Substitutions in a nanobody directed at a Paraburkholderia thioredoxin family protein

An aspartate on a surface helix marked the binding site on the target, a thioredoxin family protein from Paraburkholderia, and the CDR2 loop of a 121-residue nanobody gathered around it. All structures, and all judgments of whether a substitution strengthened, weakened or preserved binding, were computed rather than measured.

Target sequence: MKLTRMMPSALAALLFSMTAFAGTTAPFDQKMFDDLAHTGKPVIISVRAPWCPICKVQVPVEDSVMKSDAFKDVTLMTVDFDSQKDILKELNVSKQSAILVYKSGREVGRSIGDKNKDSIETLMKKAI

Starting nanobody: QVQLQESGGGLVQAGGSLRLSCAASGRTSSIKTMGWFRQAPGTEREFVAAIRRSSGNTYYADSVKGRFTISIDKAKNTVYLQMNSLKPEDTAVYYCAAIENFGSIDEYTYWGQGTQVTVSS

Computed backbone of the complex, before any changes:
Amino acid sequence: MKLTRMMPSALAALLFSMTAFAGTTAPFDQKMFDDLAHTGKPVIISVRAPWCPICKVQVPVEDSVMKSDAFKDVTLMTVDFDSQKDILKELNVSKQSAILVYKSGREVGRSIGDKNKDSIETLMKKAI
Amino acid sequence: QVQLQESGGGLVQAGGSLRLSCAASGRTSSIKTMGWFRQAPGTEREFVAAIRRSSGNTYYADSVKGRFTISIDKAKNTVYLQMNSLKPEDTAVYYCAAIENFGSIDEYTYWGQGTQVTVSS
């Protein structure tokens, strides 16, 4: 069941031959966050909850931005507001619908409760 | 401001061990990452090891993996570098470094004055 060790070279080879370049979206993982920061890679944090109406507006905007070629080296990590309280404390986040941007391991912007497409995009562009 | 003070350097024979310490003082609550760098004469300063204070995640230069171990005592704001199986090429001034964010190896802002490690053959 260890699907993480299944990241075999065969799958990686397949991905390189046909893919358009887009940013990566993944659940928050402390090791991945620390590794990205250590190597100077940008990270966007999207704090979400299934009961959050603003999150439902934010997610399509975030997804659209992450599909652009300009974001190909950016990772967006999703944090579950209800189950990942330790991470929220580490990032000093007290509310769902927060979006945080880290560039080279340093926070360069955040918003809470923003549902405006243009302002979400402007915030996310601080990653590049 | 943050001040860093290294100790534990000295002369040791090849194959031997040393443990370096770096005590941080001042406004240490904001420090996210601490690490070790080294510089031999005529070379650029190079990364050795780093540790994230909150997670304990560690990073090592390839040249020291398996031989060196970084650790931290958060209560004392002190980072350690256990250096085993030392080689003459490990001879250098070792610097403690720290940064207030989750930054990369190119962004360390606080530095100690260095401690000499000399490995004789």
């Amino acid at each position: 069941m260890k699907l993480t060790r299944m990241m075999p070279s065969a799958l990686a080879a397949l991905l390189f031959s046909m893919t358009a370049f887009a940013g990566t979206t993944a659940p928050f993982d402390q090791k991945m966050f620390d590794d990205l920061a250590h190597t100077g890679k940008p990270v966007i944090i999207s704090v979400r909850a299934p009961w959050c109406p603003i999150c439902k507006v934010q997610v399509p905007v975030e997804d659209s931005v992450m599909k652009s070629d300009a974001f190909k080296d950016v990772t967006l990590m999703t944090v579950d507001f209800d189950s990942q309280k330790d991470i929220l404390k580490e990032l000093n986040v007290s509310k769902q619908s927060a979006i945080l941007v880290y560039k080279s391991g340093r926070e360069v912007g955040r918003s809470i409760g923003d549902k405006n497409k243009d302002s979400i995009e402007t915030l996310m562009k601080k990653a590049i | 401001q943050v001040q860093l003070q290294e100790s534990g350097g000295g002369l040791v024979q090849a194959g031997g061990s040393l443990r370096l310490s770096c005590a941080a003082s001042g406004r240490t609550s904001s420090i996210k990452t601490m690490g070790w760098f080294r510089q031999a004469p005529g070379t650029e300063r190079e990364f050795v090891a780093a540790i994230r204070r909150s997670s304990g995640n560690t990073y090592y230069a390839d040249s020291v993996k398996g031989r060196f171990t970084i650790s931290i005592d958060k209560a004392k704001n002190t980072v350690y570098l256990q250096m085993n199986s030392l080689k003459p090429e490990d001879t250098a001034v070792y610097y403690c470094a720290a940064i207030e964010n989750f930054g990369s190896i190119d962004e360390y802002t606080y530095w100690g004055q260095g401690t000499q490690v000399t490995v004789s053959s």

Residues were numbered sequentially along each chain, without an antibody numbering scheme. The aspartate, target D34, initially formed a salt bridge with binder R52 and hydrogen bonds with binder S55 and N57. Binder Y59 lay against target D34, D35 and H38, while F102 in the binder's CDR3 rested among target F33, E90, Y102 and G105. Each round made one substitution in the parent, the best design up to that point.

Round 1 made S54→N in the binder's CDR2, which raised predicted affinity. The serine had formed a hydrogen bond with target E90, and the asparagine kept such a bond while also resting against the glutamate. Its longer side chain probably added contact without giving up the polar interaction. The N54 variant became the parent.

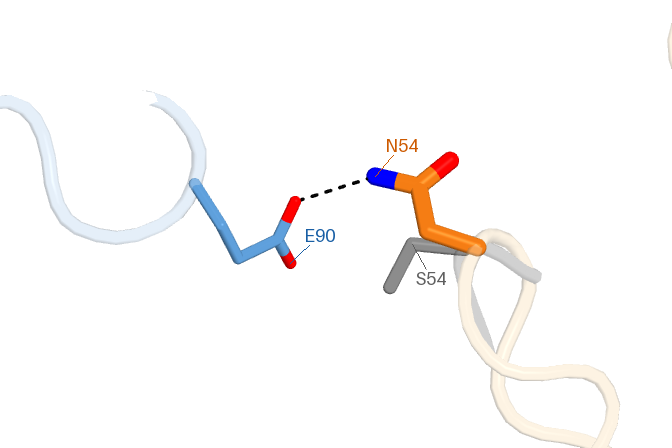
Binder S54→N beside target E90, with the old side chain in gray, the new one in orange and the target residue in blue. The close-ups each come from a single predicted structure, whose polar contacts are dashed; the description keeps to bonds found in a majority of the models.

Following F102→I in round 2, the binder was predicted to hold the target far less tightly. In the parent, this CDR3 phenylalanine nestled against target F33, E90, L91, Y102 and G105, with a backbone hydrogen bond to G105. The variant could not be placed reliably. Isoleucine is also hydrophobic, but its branched shape presumably could not replace a flat ring among aromatic neighbors.

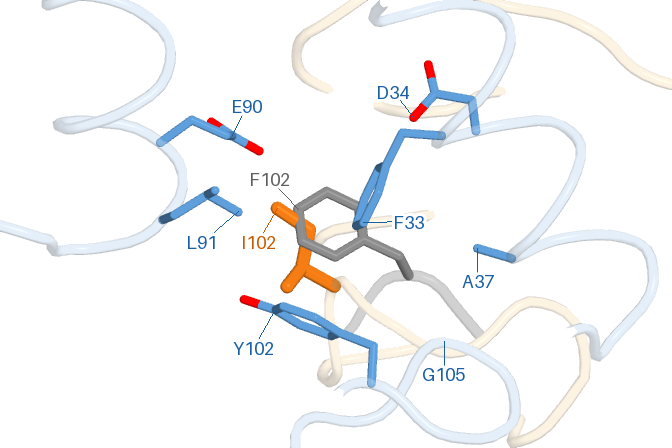
Binder F102→I laid onto the parent's pose, among target residues including F33, L91 and Y102.

In round 3, N101→E in CDR3 made the modelled binding much worse. Binder N101 had leaned on target R106. A glutamate might seem a natural partner for that arginine, but no dependable complex emerged to support a salt bridge, and the parent's contact did not explain the loss.

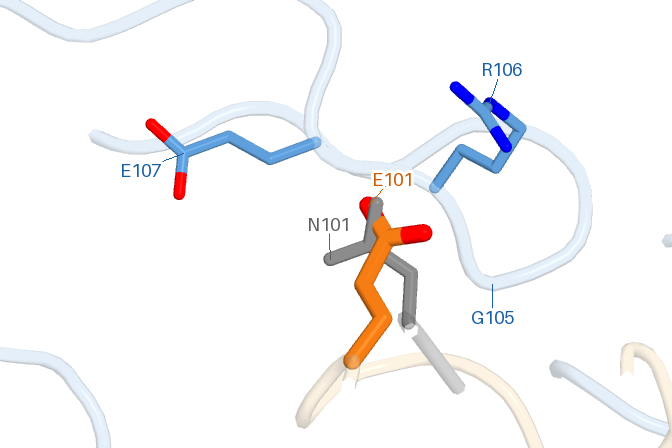
Binder N101→E with target G105, R106 and E107.

Round 4 introduced N57→R in CDR2, and predicted affinity fell sharply. The asparagine had touched target D34 and formed a hydrogen bond with it; the arginine variant's position was uncertain. Despite its complementary charge, arginine may have been too large for a spot where binder R52 already paired with the aspartate.

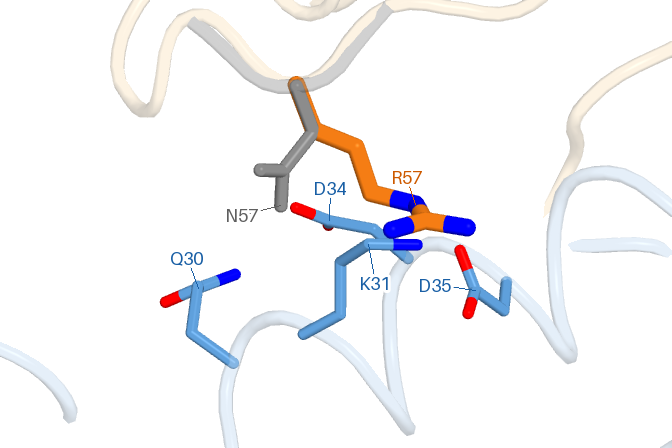
Binder N57→R laid onto the parent's pose, with target Q30, K31, D34 and D35.

After G103→Q in round 5, the nanobody was expected to bind much more weakly. This CDR3 glycine had only grazed target A37, H38, S104 and G105, yet the variant had no convincing binding mode. Glycine takes little room and permits unusual backbone angles, either of which could have mattered next to binder F102.

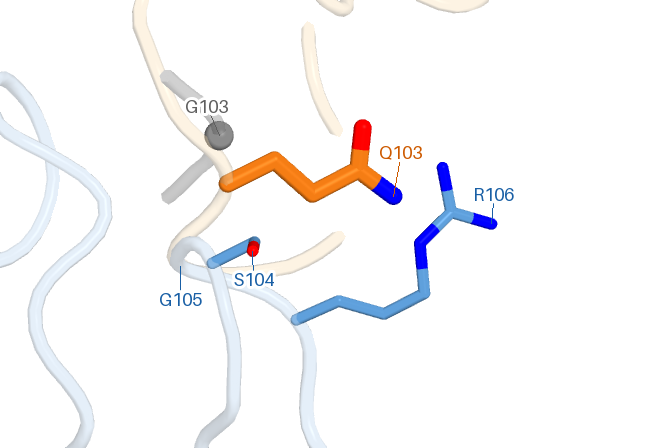
Binder G103→Q with target S104, G105 and R106.

The round 6 substitution, Y59→Q in CDR2, made for a far poorer predicted binder. The tyrosine had covered target D34, D35 and H38, with hydrogen bonds to the backbone of both aspartates and to the D35 side chain. No trustworthy pose was obtained with glutamine, which can form hydrogen bonds but probably lacked the ring's breadth and reach.

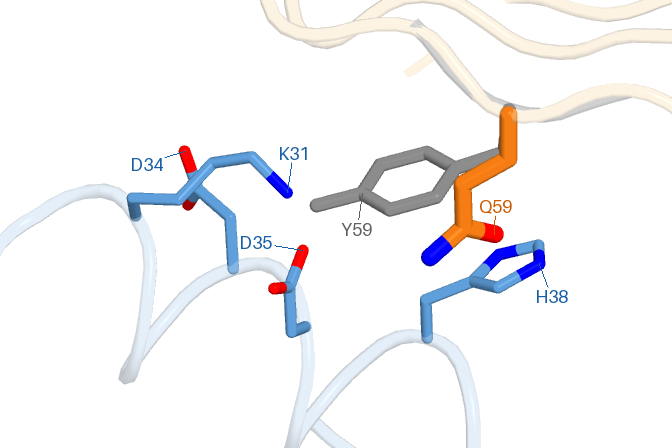
Binder Y59→Q laid onto the parent's pose, with target K31, D34, D35 and H38.

Round 7 tested F102→L in the binder, which greatly lowered computed affinity. The ring's contacts with target F33, L91 and Y102 gave way to an unresolved interface. Since leucine branches farther from the backbone than isoleucine, the shared loss pointed more to the missing aromatic ring than to the position of the branch.

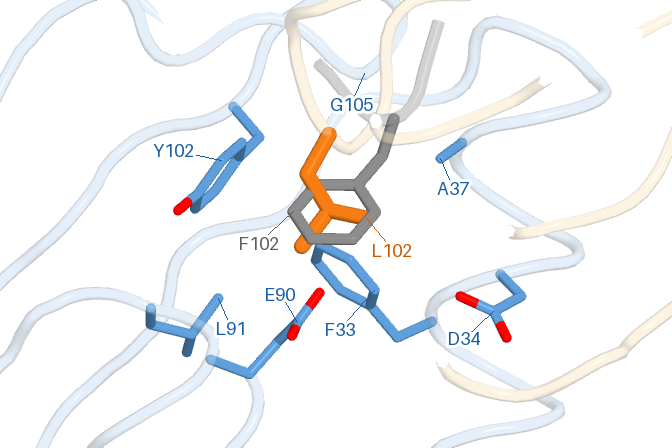
Binder F102→L laid onto the parent's pose, near target F33, E90, L91 and Y102.

With F102→A in round 8, the binder was predicted to attach far less tightly. Alanine left only a methyl group where the ring had met the largely hydrophobic patch around target F33 and L91, and the complex could not be modelled with confidence. The result was consistent with a need to fill that patch.

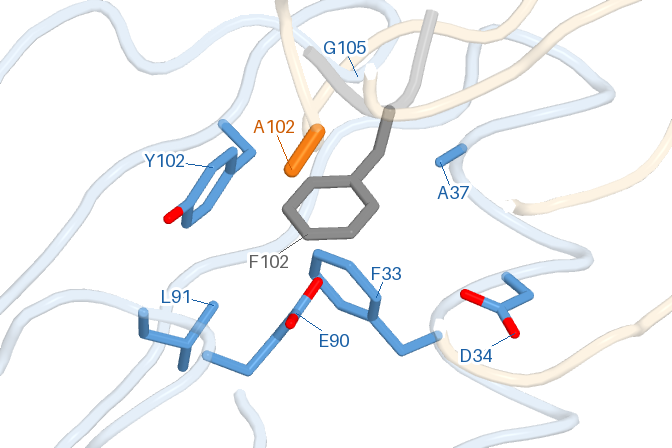
Binder F102→A laid onto the parent's pose, near target F33, A37, L91 and Y102.

In round 9, G103→F left the nanobody much worse in predicted binding. The glycine's faint contacts near target A37 and G105 were not replaced by any well-defined arrangement. Both a polar and an aromatic side chain had now fared badly, suggesting that sparse contact here did not mean usable space.

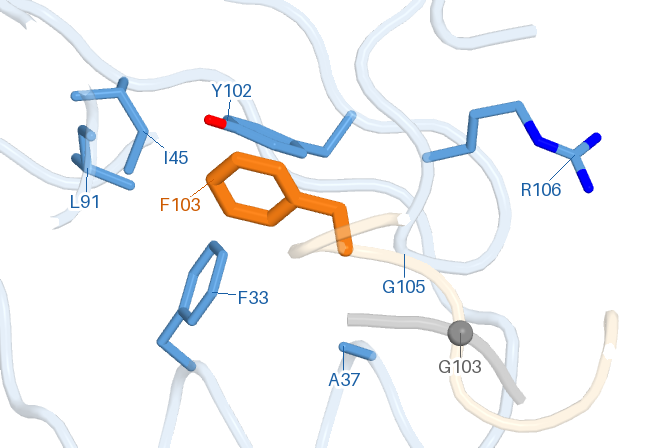
Binder G103→F laid onto the parent's pose, among target residues including F33, A37, Y102 and G105.

Round 10 placed N101→R in the binder, and modelled affinity dropped steeply. Where asparagine had rested on target R106, arginine gave no credible pose. Repulsion between like charges was possible, but glutamate had also done poorly, so a preference for a compact, neutral residue fitted both results better.

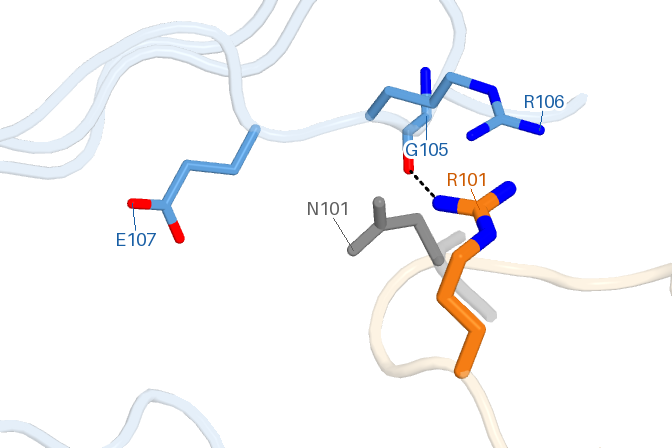
Binder N101→R with target G105, R106 and E107.

Following S104→A in the binder's CDR3 in round 11, binding was expected to be far weaker. The serine had only brushed target A37, H38, G40 and S104. Alanine gained a backbone hydrogen bond with target G105, but binder F102 lost its packing against that glycine, and binder K32 lost its hydrogen bond to the backbone of target E90. Removing the hydroxyl may have reseated the loop at a cost greater than the new bond repaid.

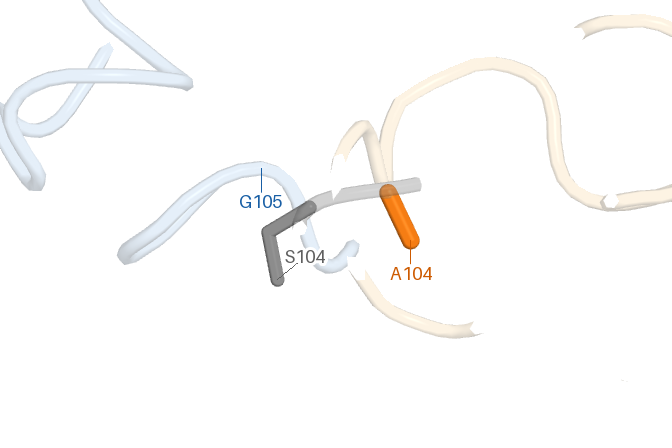
Binder S104→A beside target G105, with the parent laid onto the new pose.

In round 12, K32→R in CDR1 made computed binding much worse. The lysine had engaged target E90 through a salt bridge and a hydrogen bond to its backbone. Although arginine preserved the charge, the variant's placement remained in doubt. Its broader guanidinium group perhaps could not reproduce the geometry of the lysine amine.

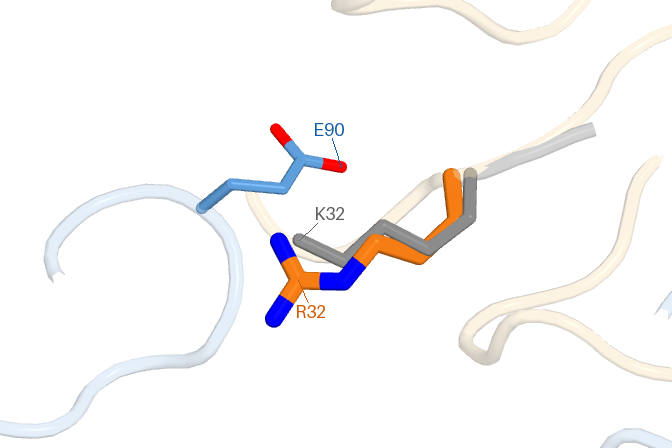
Binder K32→R beside target E90.

Round 13 examined N54→H in the binder, which lowered predicted affinity. Histidine lay against target K89 and E90, and the hydrogen bond to E90 now came from the binder's backbone. The pose shifted, bringing binder R52 and N57 against target Q30 and giving binder Y59 a new hydrogen bond to target D34. However, R52 lost its packing on D34 and its bond to that residue's backbone, and binder S55 lost its D34 hydrogen bond. These losses may have outweighed the gains.

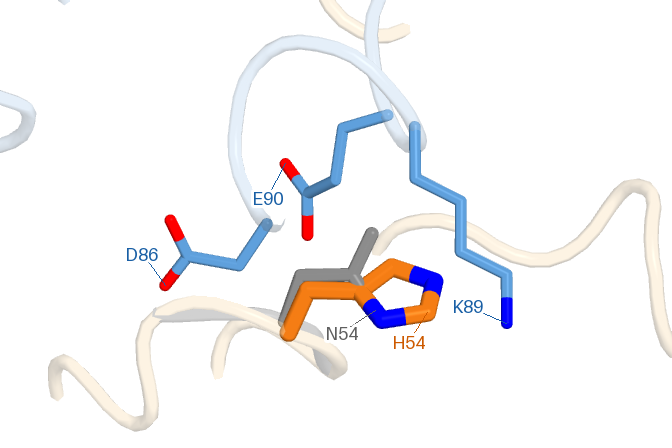
Binder N54→H with target D86, K89 and E90, the parent laid onto the new pose.

After S55→D in round 14, the binder was predicted to grip the target far less tightly. This CDR2 serine had sat against target Q30 while hydrogen bonding to target D34. The variant yielded no reliable structure, but a larger, negatively charged side chain would plausibly both crowd and repel that aspartate.

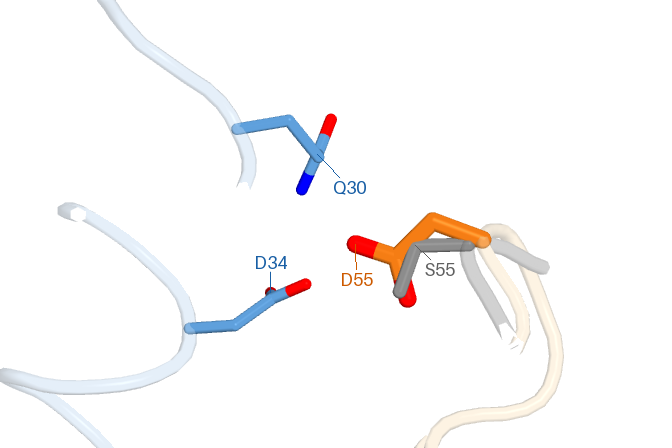
Binder S55→D laid onto the parent's pose, with target Q30 and D34.

Round 15 brought N57→F, which made the nanobody a much worse binder in the predictions. Phenylalanine had no side-chain donor to replace the asparagine's hydrogen bond to target D34, and no clear pose was found. Together with the arginine result, this suggested that the position suited a small polar residue.

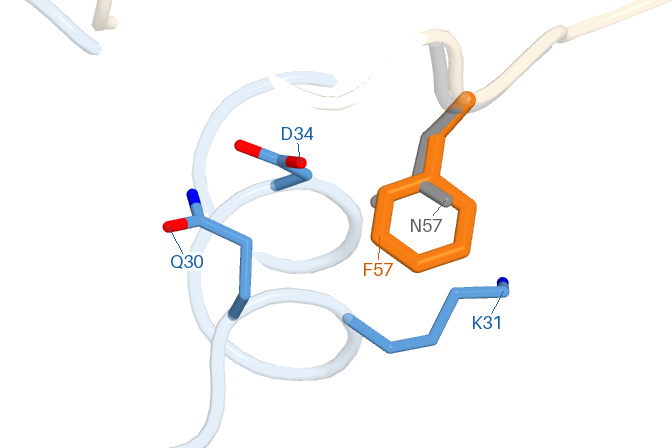
Binder N57→F laid onto the parent's pose, with target Q30, K31 and D34.

In round 16, the effect of S55→T in the binder was a large fall in computed affinity. Threonine retained a hydroxyl like the one serine had offered target D34, yet the variant could not be positioned with any certainty. Even one added methyl group may have been too much beside target Q30 and D34.

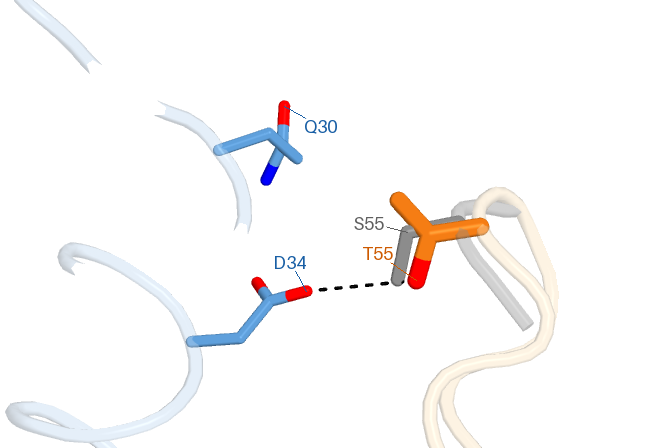
Binder S55→T with target Q30 and D34.

Following S55→K in round 17, the nanobody was expected to bind far more weakly. Lysine could in principle have paired with target D34, but no settled interface replaced the serine's contacts there and at target Q30. With acidic, neutral and basic replacements all disfavored, size seemed the likeliest common constraint.

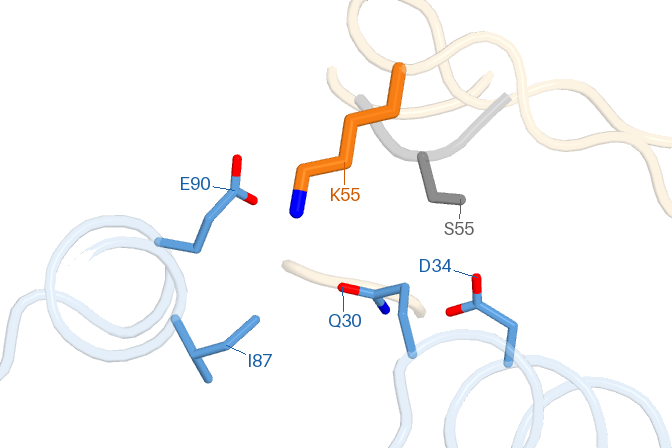
Binder S55→K with target Q30, D34, I87 and E90.

In round 18, N54→L made the binder's predicted binding far better. Leucine gave up the hydrogen bond to target E90 and settled against both target D86 and E90. The pose shifted, with binder R52 and N57 reaching target Q30 and binder Y59 gaining a hydrogen bond to target D34. Binder K32 lost its bond to the E90 backbone, and R52 lost its packing on D34 and its bond to the D34 backbone. Histidine had produced the same gains elsewhere, so those alone could not account for the outcome. Leucine probably fitted the nonpolar portions of the two acidic residues better than serine, asparagine or histidine did. The substitution was kept.

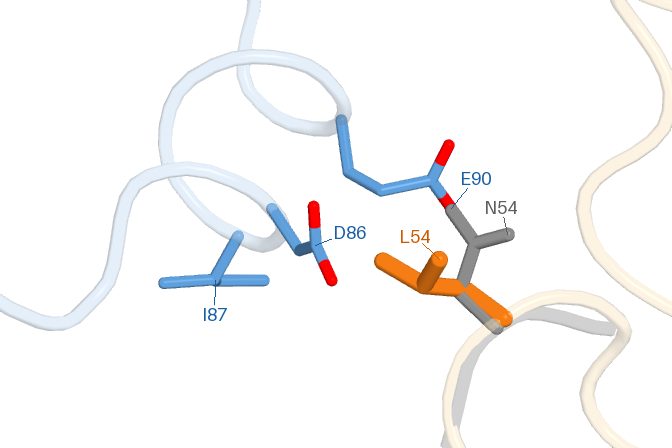
Binder N54→L with target D86, I87 and E90, the parent laid onto the new pose.

The round 18 variant was the best design overall. It differed from the start only by leucine in place of binder S54, was predicted to bind far better, and had a confidently modelled interface.

Final nanobody: QVQLQESGGGLVQAGGSLRLSCAASGRTSSIKTMGWFRQAPGTEREFVAAIRRLSGNTYYADSVKGRFTISIDKAKNTVYLQMNSLKPEDTAVYYCAAIENFGSIDEYTYWGQGTQVTVSS

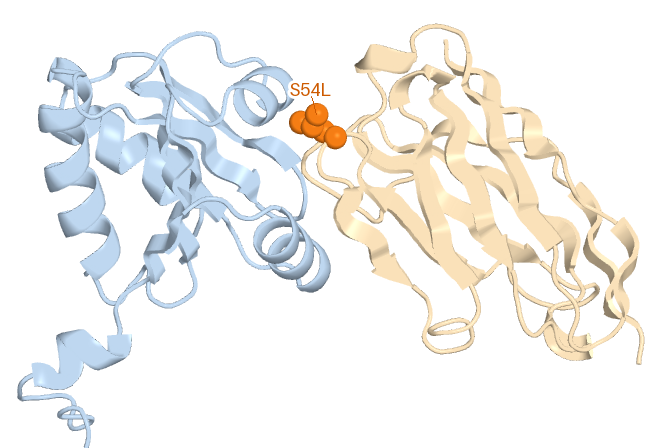
The whole final complex, with the target in pale blue, the binder in pale orange and binder L54, the side chain that differs from the start, as orange spheres.

Taken together, the predictions favored an aromatic anchor with closely fitted polar residues around it. In the final model, binder F102 sat among target F28, Q30, F33, I87, E90, L91 and Y102. Binder K32, R52 and E107 formed salt bridges with target E90, D34 and R106, respectively, and binder Y59 hydrogen bonded to target D34. Binder I105 also touched target D34, and binder D106 bonded to target H38, although binder positions 52 and 105 to 107 were never varied.

On the binder, the preferred side chains were phenylalanine at 102, tyrosine at 59, lysine at 32 and the aliphatic leucine at 54, along with the small, neutral S55, N57, N101, G103 and S104. The predictions argued against removing either aromatic ring, deleting the hydroxyl at 104, or adding bulk at 55, 57, 101 or 103, even when a new charge appeared to complement the target. Exchanges as mild as lysine to arginine at 32 and serine to threonine at 55 were also disfavored, which suggested that shape mattered at this site at least as much as charge.